Reshaping a nanobody against the bacterial adapter protein ClpS

The starting design was a 117-residue nanobody, modelled against a patch of helices and loops on ClpS, the adapter protein of the ATP-dependent Clp protease. Every structure and binding effect described here was computed, and none was measured.

The target sequence: MANDPREREDHEGDLATQKKRKVEKVRRYKVLLHNDNYTTMEFVVLVLVKFFHRTDTEATHIMLSVHHKGSGVAGVYTKDVAETKVTQVQSFARQHGMPLRLSAEPE

The starting nanobody: EVQLVESGGGLVQPGGSLTLSCAASGFTSSIDAMAWYRQAPGKKRELVAFILRSGITYYMDSVKGRFTISRDNAKNSVYLQMNSLRAEDTAVYYCAATPSLNRADSWGQGTLVTVSS

Computed backbone of the complex, before any changes:
Amino acid sequence: MANDPREREDHEGDLATQKKRKVEKVRRYKVLLHNDNYTTMEFVVLVLVKFFHRTDTEATHIMLSVHHKGSGVAGVYTKDVAETKVTQVQSFARQHGMPLRLSAEPE
Amino acid sequence: EVQLVESGGGLVQPGGSLTLSCAASGFTSSIDAMAWYRQAPGKKRELVAFILRSGITYYMDSVKGRFTISRDNAKNSVYLQMNSLRAEDTAVYYCAATPSLNRADSWGQGTLVTVSS
């Protein structure tokens, strides 16, 4: 009568693992560039390479979308990263005398 | 007041070559981008190639490897070397100059290129 069959190993590790997997999905935000009358095409290409890690070819295609369509997608990120990119790049633009505007919008 | 003058269009046989030239004047500041567009009968005007002051270039897929864009920043001039011409390249070619990101390109009157046997 010394053994209690009700004692079993808990699976708390398995539950925590499953909870972590469920939390990994986050909403994504597009960072958009918008055209204006004063920002140069050269500067937009520079920004896309420097801050969004685009190749010259990718940056050129995105810049052309801004020129022809009024806006272009610079990248897709989590909300906090997208908002940080908007602030960082707009600050950089102002330091260079460019009125370039960016926005973060849900994908 | 901004003026763009194209030259170099003409009639050429398939497989032939032409060089288009465009000189821009009347700008008060540096030109950001210079470009060539073309418009065939019944089609929308399409971007063929452009070049930035730094020398970064773009070509539409159908002309890549056959056309070469270049510019002379001191003269505000742009050139399009067109090799291995095909009937589908037949169009009026327009020079464009853009001082900034906005959509208001300055345009030339165009030069006709006809590729015909």
């Amino acid at each position: 009568m010394a053994n209690d069959p009700r004692e079993r190993e808990d699976h708390e590790g398995d539950l925590a693992t499953q909870k972590k997997r469920k939390v990994e999905k986050v909403r994504r935000y597009k960072v958009l560039l918008h055209n204006d009358n004063y920002t140069t095409m050269e500067f937009v290409v520079l920004v896309l390479v420097k801050f969004f890690h685009r190749t010259d070819t990718e940056a050129t295609h995105i810049m052309l979308s801004v020129h022809h369509k009024g806006s272009g997608v610079a990248g897709v990120y989590t909300k906090d990263v997208a908002e940080t990119k908007v602030t960082q790049v707009q600050s950089f633009a102002r330091q260079h005398g460019m009125p370039l505007r960016l926005s973060a919008e849900p994908e | 007041e901004v003026q763009l003058v194209e030259s170099g269009g003409g009639l050429v046989q398939p497989g032939g070559s032409l060089t288009l030239s465009c000189a821009a004047s009347g700008f008060t500041s540096s030109i950001d981008a210079m470009a060539w567009y073309r418009q065939a009968p019944g089609k929308k005007r399409e971007l063929v190639a452009f070049i930035l002051r730094s020398g970064i270039t773009y070509y539409m897929d159908s002309v890549k490897g056959r056309f070469t864009i270049s510019r002379d920043n001191a003269k505000n001039s742009v050139y399009l070397q067109m090799n291995s011409l095909r009937a589908e390249d037949t169009a009026v070619y327009y020079c464009a100059a853009t001082p900034s990101l906005n959509r208001a390109d300055s345009w030339g009157q165009g030069t006709l290129v006809t590729v015909s046997s």

Numbering runs sequentially along each chain and follows no antibody scheme. The nanobody's CDR3 loop lay along target residues Asn35 to Thr39 and set its Leu101 among the target's Met41, Val44, Met63 and Val66. From CDR2, Phe50, Leu52 and Tyr58 rested against the target's helices, while Asp32 of CDR1 met the backbone of target Met41 and Glu42. Each mutant was compared with the parent sequence, meaning the best design up to that point.

Ser54Asn, in CDR2, lowered predicted affinity. The serine had hydrogen-bonded to target Glu42. The longer asparagine may have fitted that spot less well, but the mutant could not be placed reliably, so its contacts were unknown.

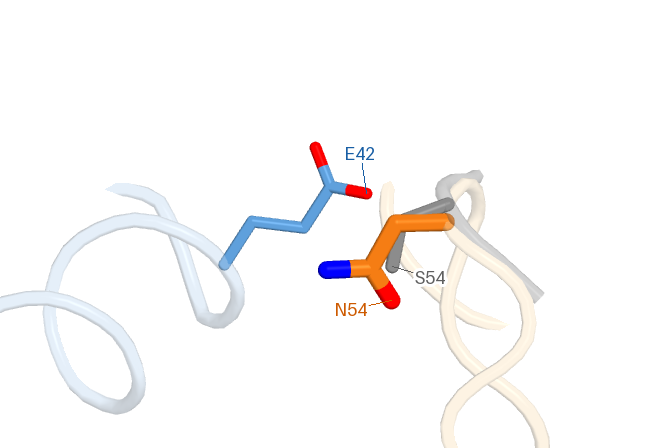
Ser54Asn beside target Glu42, with the old side chain in gray, the new one in orange and the target in blue. Here and below, any dashes link polar atoms that lie close in one sampled model; the text goes by what most predictions agree on, which may be fewer bonds.

With Arg103Thr, in CDR3, predicted affinity was lower. The arginine had only grazed target His67, and no dependable model of the mutant complex emerged, so the contacts did not explain the loss.

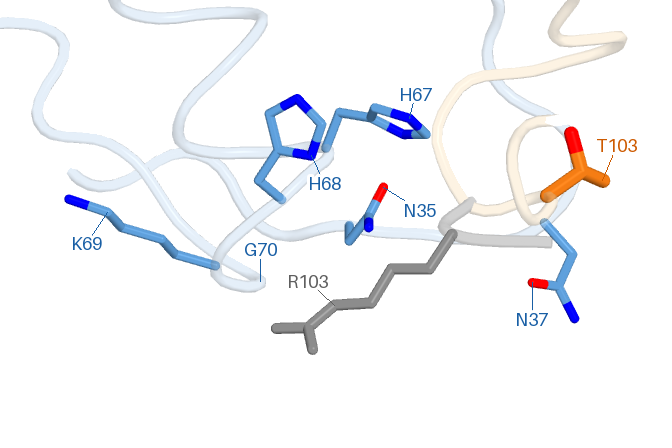
Arg103Thr near target Asn35, Asn37, His67 and His68.

Asn102Gly, in CDR3, gave much higher predicted affinity and became the parent sequence. The asparagine had leaned on target Asp36 and Asn37 and hydrogen-bonded to the latter. Glycine kept only the backbone hydrogen bond with Asp36. Since it adopts backbone angles that are difficult for other residues, it may have relieved strain or crowding in the loop.

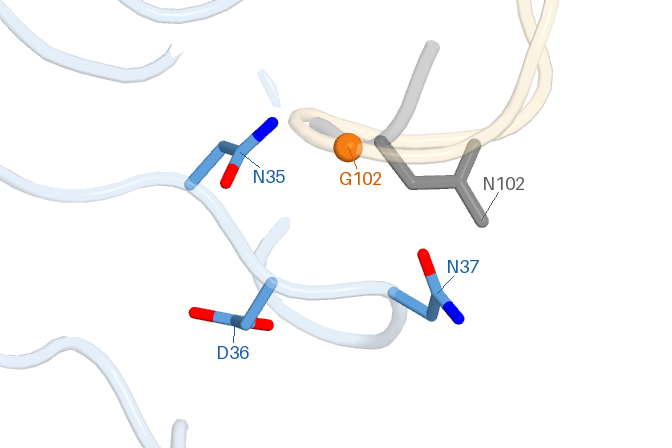
Asn102Gly beside target Asn35, Asp36 and Asn37.

Predicted affinity was much lower for Arg103Glu. Both side chains lay against target Asn37, but elsewhere the binder lost hydrogen bonds from Tyr37 to target His68 and from the Ser54 backbone to target Glu42. A positive charge may suit this part of CDR3, close to the target's acidic Asp36, which would also fit the milder loss with neutral threonine.

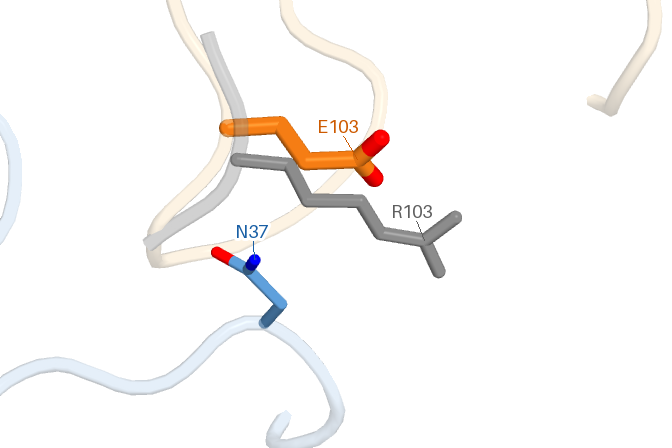
Arg103Glu next to target Asn37.

Gly102Gln came out with much lower predicted affinity. Glutamine kept the backbone bond with target Asp36, touched target Asn35 through Asn37 and added hydrogen bonds there, while binder Tyr37 lost its bond to target His68. The extra contacts apparently did not repay the cost of accommodating a side chain.

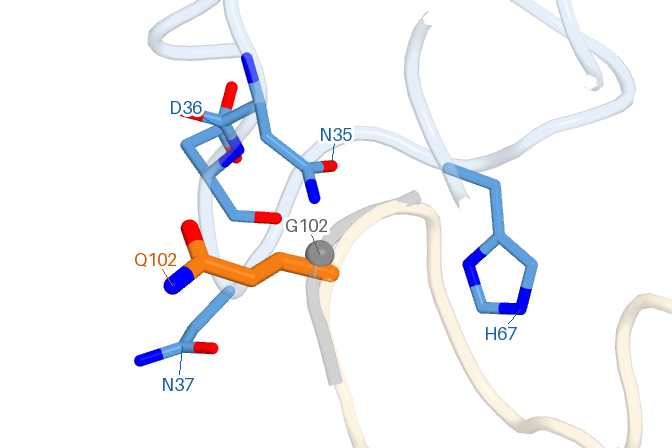
Gly102Gln with target Asn35, Asp36, Asn37 and His67.

The double mutant Asp32Ser/Ser100Asn, spanning CDR1 and CDR3, had lower predicted affinity. Ser32 replaced a like-charge approach to target Glu42 with a hydrogen bond, but gave up the aspartate's hold on target Thr40 and Met41. Asn100 kept the bond to the backbone of target Asn37 and reached target Tyr38. Neither swap could be blamed individually.

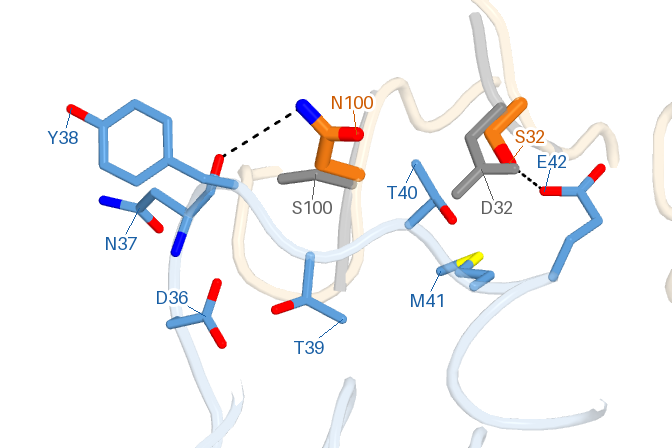
Asp32Ser/Ser100Asn along target residues Asp36 to Glu42.

For Gly102Tyr, predicted affinity was far lower. Glycine had paired its backbone with target Asp36, whereas the tyrosine mutant yielded no trustworthy binding arrangement. A bulky ring was plausibly a poor match for a position where asparagine and glutamine had also trailed glycine.

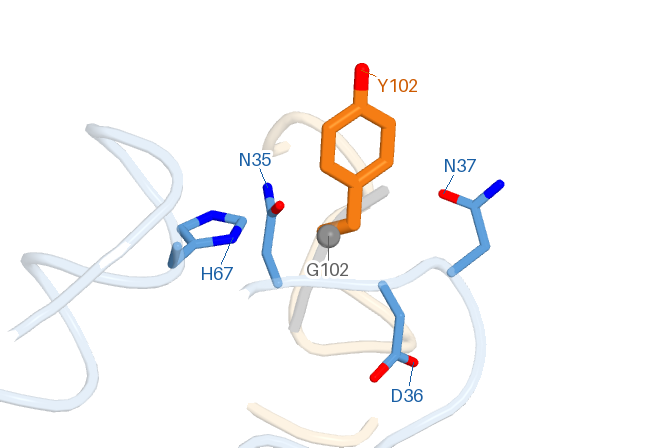
Gly102Tyr near target Asn35, Asp36, Asn37 and His67.

Thr98Ser/Leu101Trp, both in CDR3, raised predicted affinity, and the pair was carried forward. Tryptophan kept the leucine's hydrophobic partners, extended to target His34, Met41, His67 and Leu100, and hydrogen-bonded to the backbone of target Met63, though the backbone bond with target Thr39 was lost. Ser98 stayed against target Met41 and formed a hydrogen bond to His67. The large indole probably filled the pocket more completely, but the gain belonged to the two swaps together.

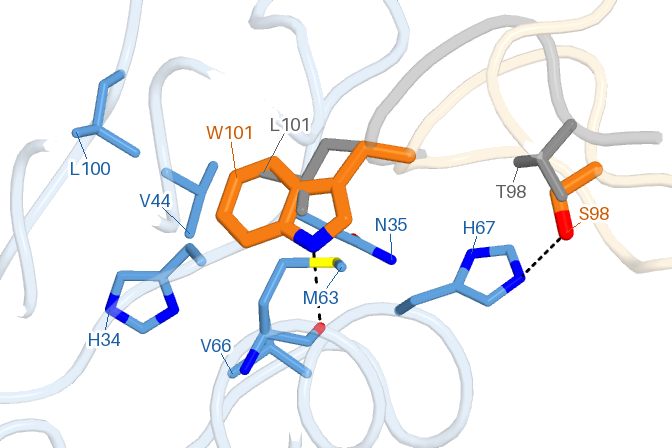
Thr98Ser/Leu101Trp among target His34, Asn35, Val44, Met63, Val66, His67 and Leu100.

In CDR2, Leu52Asn left predicted affinity much lower. Leucine had covered target Met41 and Glu42, while asparagine only brushed Glu42. The binder's Asp32 and Ala33 also came away from Met41. A short polar amide was probably a poor replacement for a greasy surface beside methionine.

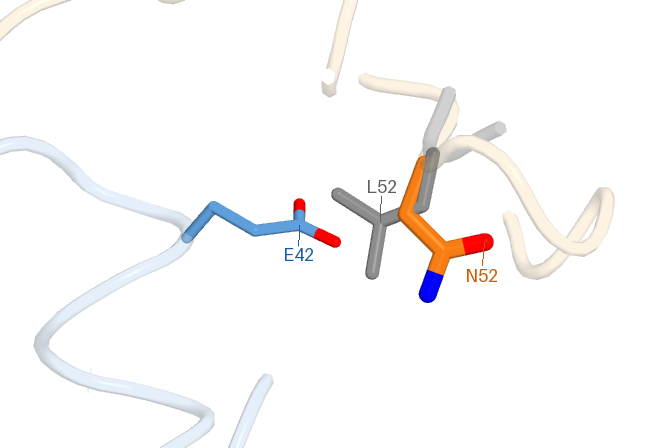
Leu52Asn near target Glu42, with the old binder overlaid on the new pose.

Tyr58Phe/Trp101Val, in CDR2 and CDR3, sharply lowered predicted affinity. Tyr58 had rested on target Thr57, Thr60 and His61 and hydrogen-bonded to the histidine, but phenylalanine, which lacks the hydroxyl, made no lasting contact. Valine no longer reached target His34, Met63 or Leu100, and the whole nanobody shifted. This mutant alone could not apportion the loss.

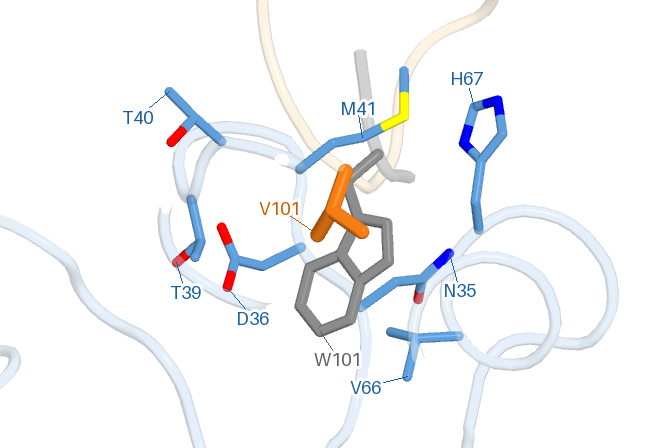
The Trp101Val swap of the pair, near target Asn35, Thr39, Met41, Val66 and His67.

Predicted affinity was much lower with Ser100His, in CDR3. The serine had sat against target Asn37 and hydrogen-bonded to it. Histidine made only glancing contact with target Asn37, Met41 and His67, and the binder's neighbouring Trp101 lost its backbone bond to target Asn35. The ring may have been too large to let the loop lie close.

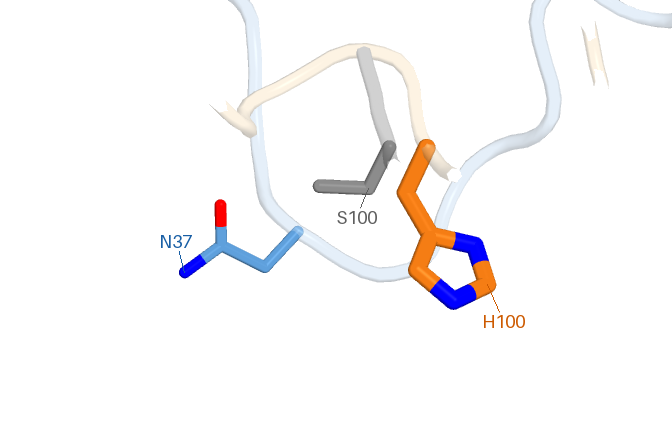
Ser100His beside target Asn37.

Ser54Trp/Gly102Ser, in CDR2 and CDR3, gave lower predicted affinity. Trp54 lay against target Glu42 and bonded to it through the backbone, replacing the serine's side-chain bond. Ser102 added hydrogen bonds to target Asp36 and Asn37. The result agreed with a preference for glycine at binder position 102, although the swaps were not tested separately.

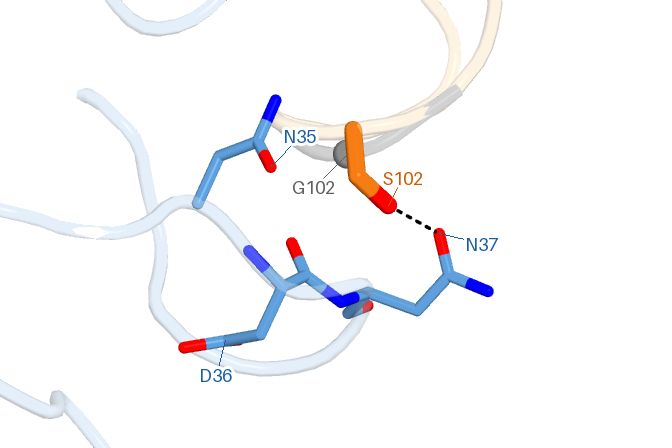
The Gly102Ser swap of the pair, with target Asn35, Asp36 and Asn37.

Ser98Arg, in CDR3, made predicted affinity much lower. Arginine still touched target Met41 but lost the serine's hydrogen bond to target His67, and the binder's Ala33, Ile56 and Tyr58 each lost contacts too. A long, charged side chain may have disturbed the way the nanobody was seated.

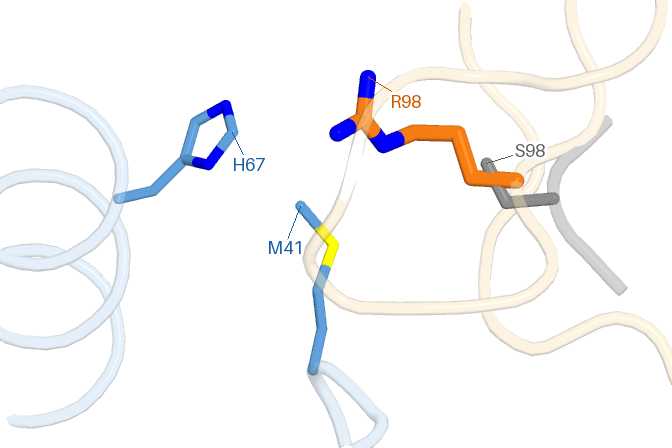
Ser98Arg with target Met41 and His67, the old binder superimposed on the new pose.

The opposite charge, Ser98Glu, also gave much lower predicted affinity. Glutamate likewise stayed on target Met41 without bonding to His67, and binder Tyr58 lost its hydrogen bond to target His61. Since both charges fared poorly, the position seemed to favor something small and neutral.

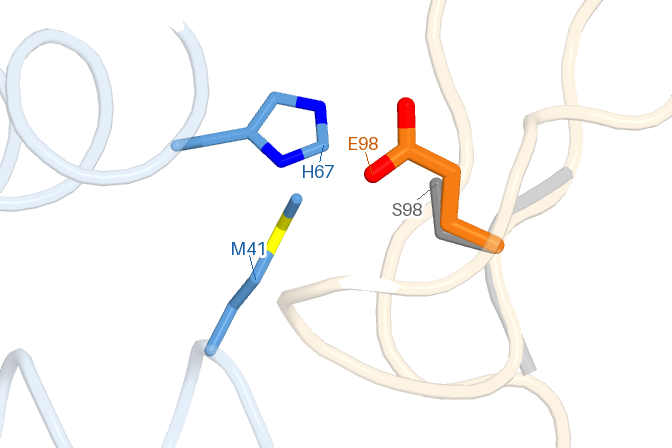
Ser98Glu with target Met41 and His67, the old binder superimposed on the new pose.

On its own, Trp101Val lowered predicted affinity. Valine kept much of the hydrophobic contact and restored the backbone bond with target Thr39, but missed target His34 and Leu100 and could not bond to the Met63 backbone. The loss was smaller than for Tyr58Phe/Trp101Val, suggesting that removing the Tyr58 hydroxyl had carried an additional cost there.

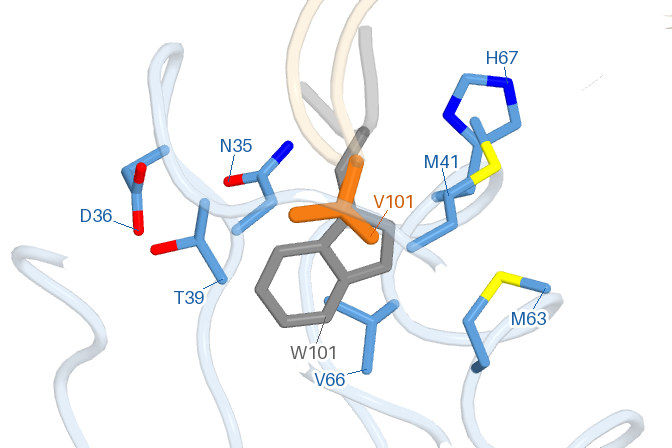
Trp101Val among target Asn35, Thr39, Met41, Met63, Val66 and His67.

With Trp101Asn, predicted affinity was far lower. Asparagine touched target Asn35 and Met41 and made backbone hydrogen bonds, but it left target Val44, Met63, Val66 and Leu100 uncovered. The order of tryptophan, then valine, then asparagine suggested that this pocket rewarded both size and hydrophobicity.

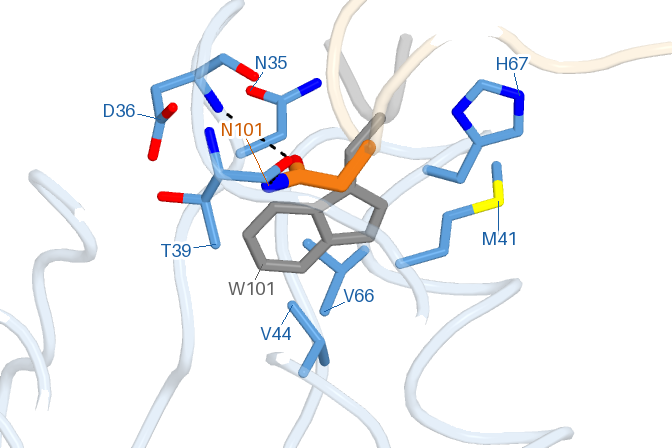
Trp101Asn among target Asn35, Thr39, Met41, Val44, Val66 and His67.

Leu52Tyr, in CDR2, had higher predicted affinity and became the parent sequence. Tyrosine met the same target residues as leucine, Met41 and Glu42, while binder Phe50 traded contact with target Thr60 for Met41. The contacts alone did not settle the reason, but a broad ring may have covered this surface better, consistent with the large loss for asparagine.

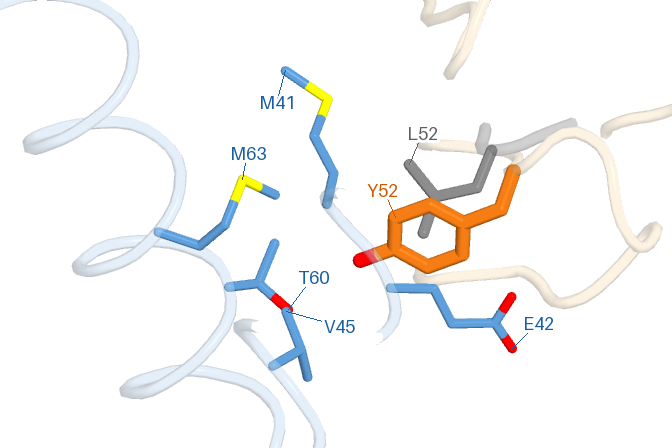
Leu52Tyr with target Met41, Glu42, Val45, Thr60 and Met63.

The best design overall was Leu52Tyr/Thr98Ser/Leu101Trp/Asn102Gly. Its predicted affinity was much higher than that of the starting nanobody, and its interface was modelled with confidence.

The final sequence: EVQLVESGGGLVQPGGSLTLSCAASGFTSSIDAMAWYRQAPGKKRELVAFIYRSGITYYMDSVKGRFTISRDNAKNSVYLQMNSLRAEDTAVYYCAASPSWGRADSWGQGTLVTVSS

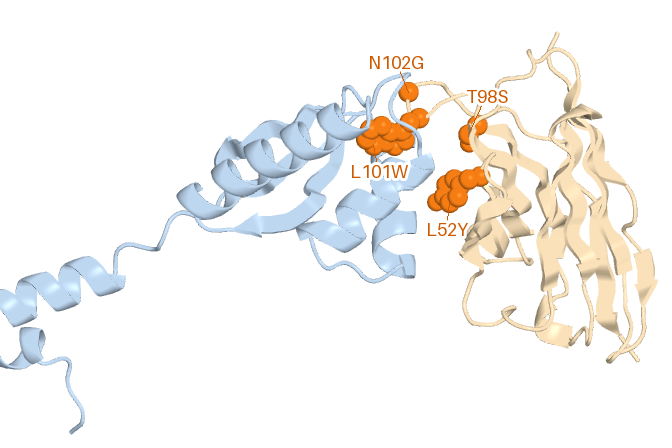
The final complex, with ClpS in pale blue, the nanobody in pale orange and the side chains changed from the start as orange spheres.

For a binder to this face of ClpS, the predictions favored a large hydrophobic anchor at position 101, with tryptophan reaching across the pocket lined by target Val44, Met63, Val66 and Leu100. Around that anchor they favored small residues: serine at 98 beside target Met41, serine at 100 bonded to target Asn37, and glycine at 102 against the backbone of target Asp36. Arginine was preferred at binder position 103. In CDR2, they favored tyrosine at 52 over target Met41 and Glu42, serine at 54 bonded to Glu42, and probably tyrosine at 58 against the helix carrying target Thr60.

The predictions argued against long charged side chains at binder position 98, bulk at 100, a small or polar residue at 101, added side chains at 102, a negative charge at 103 and a short polar residue at 52. Extra hydrogen bonds alone were a poor guide, since the preferred design covered the target's hydrophobic surfaces while keeping the anchor's neighbours small.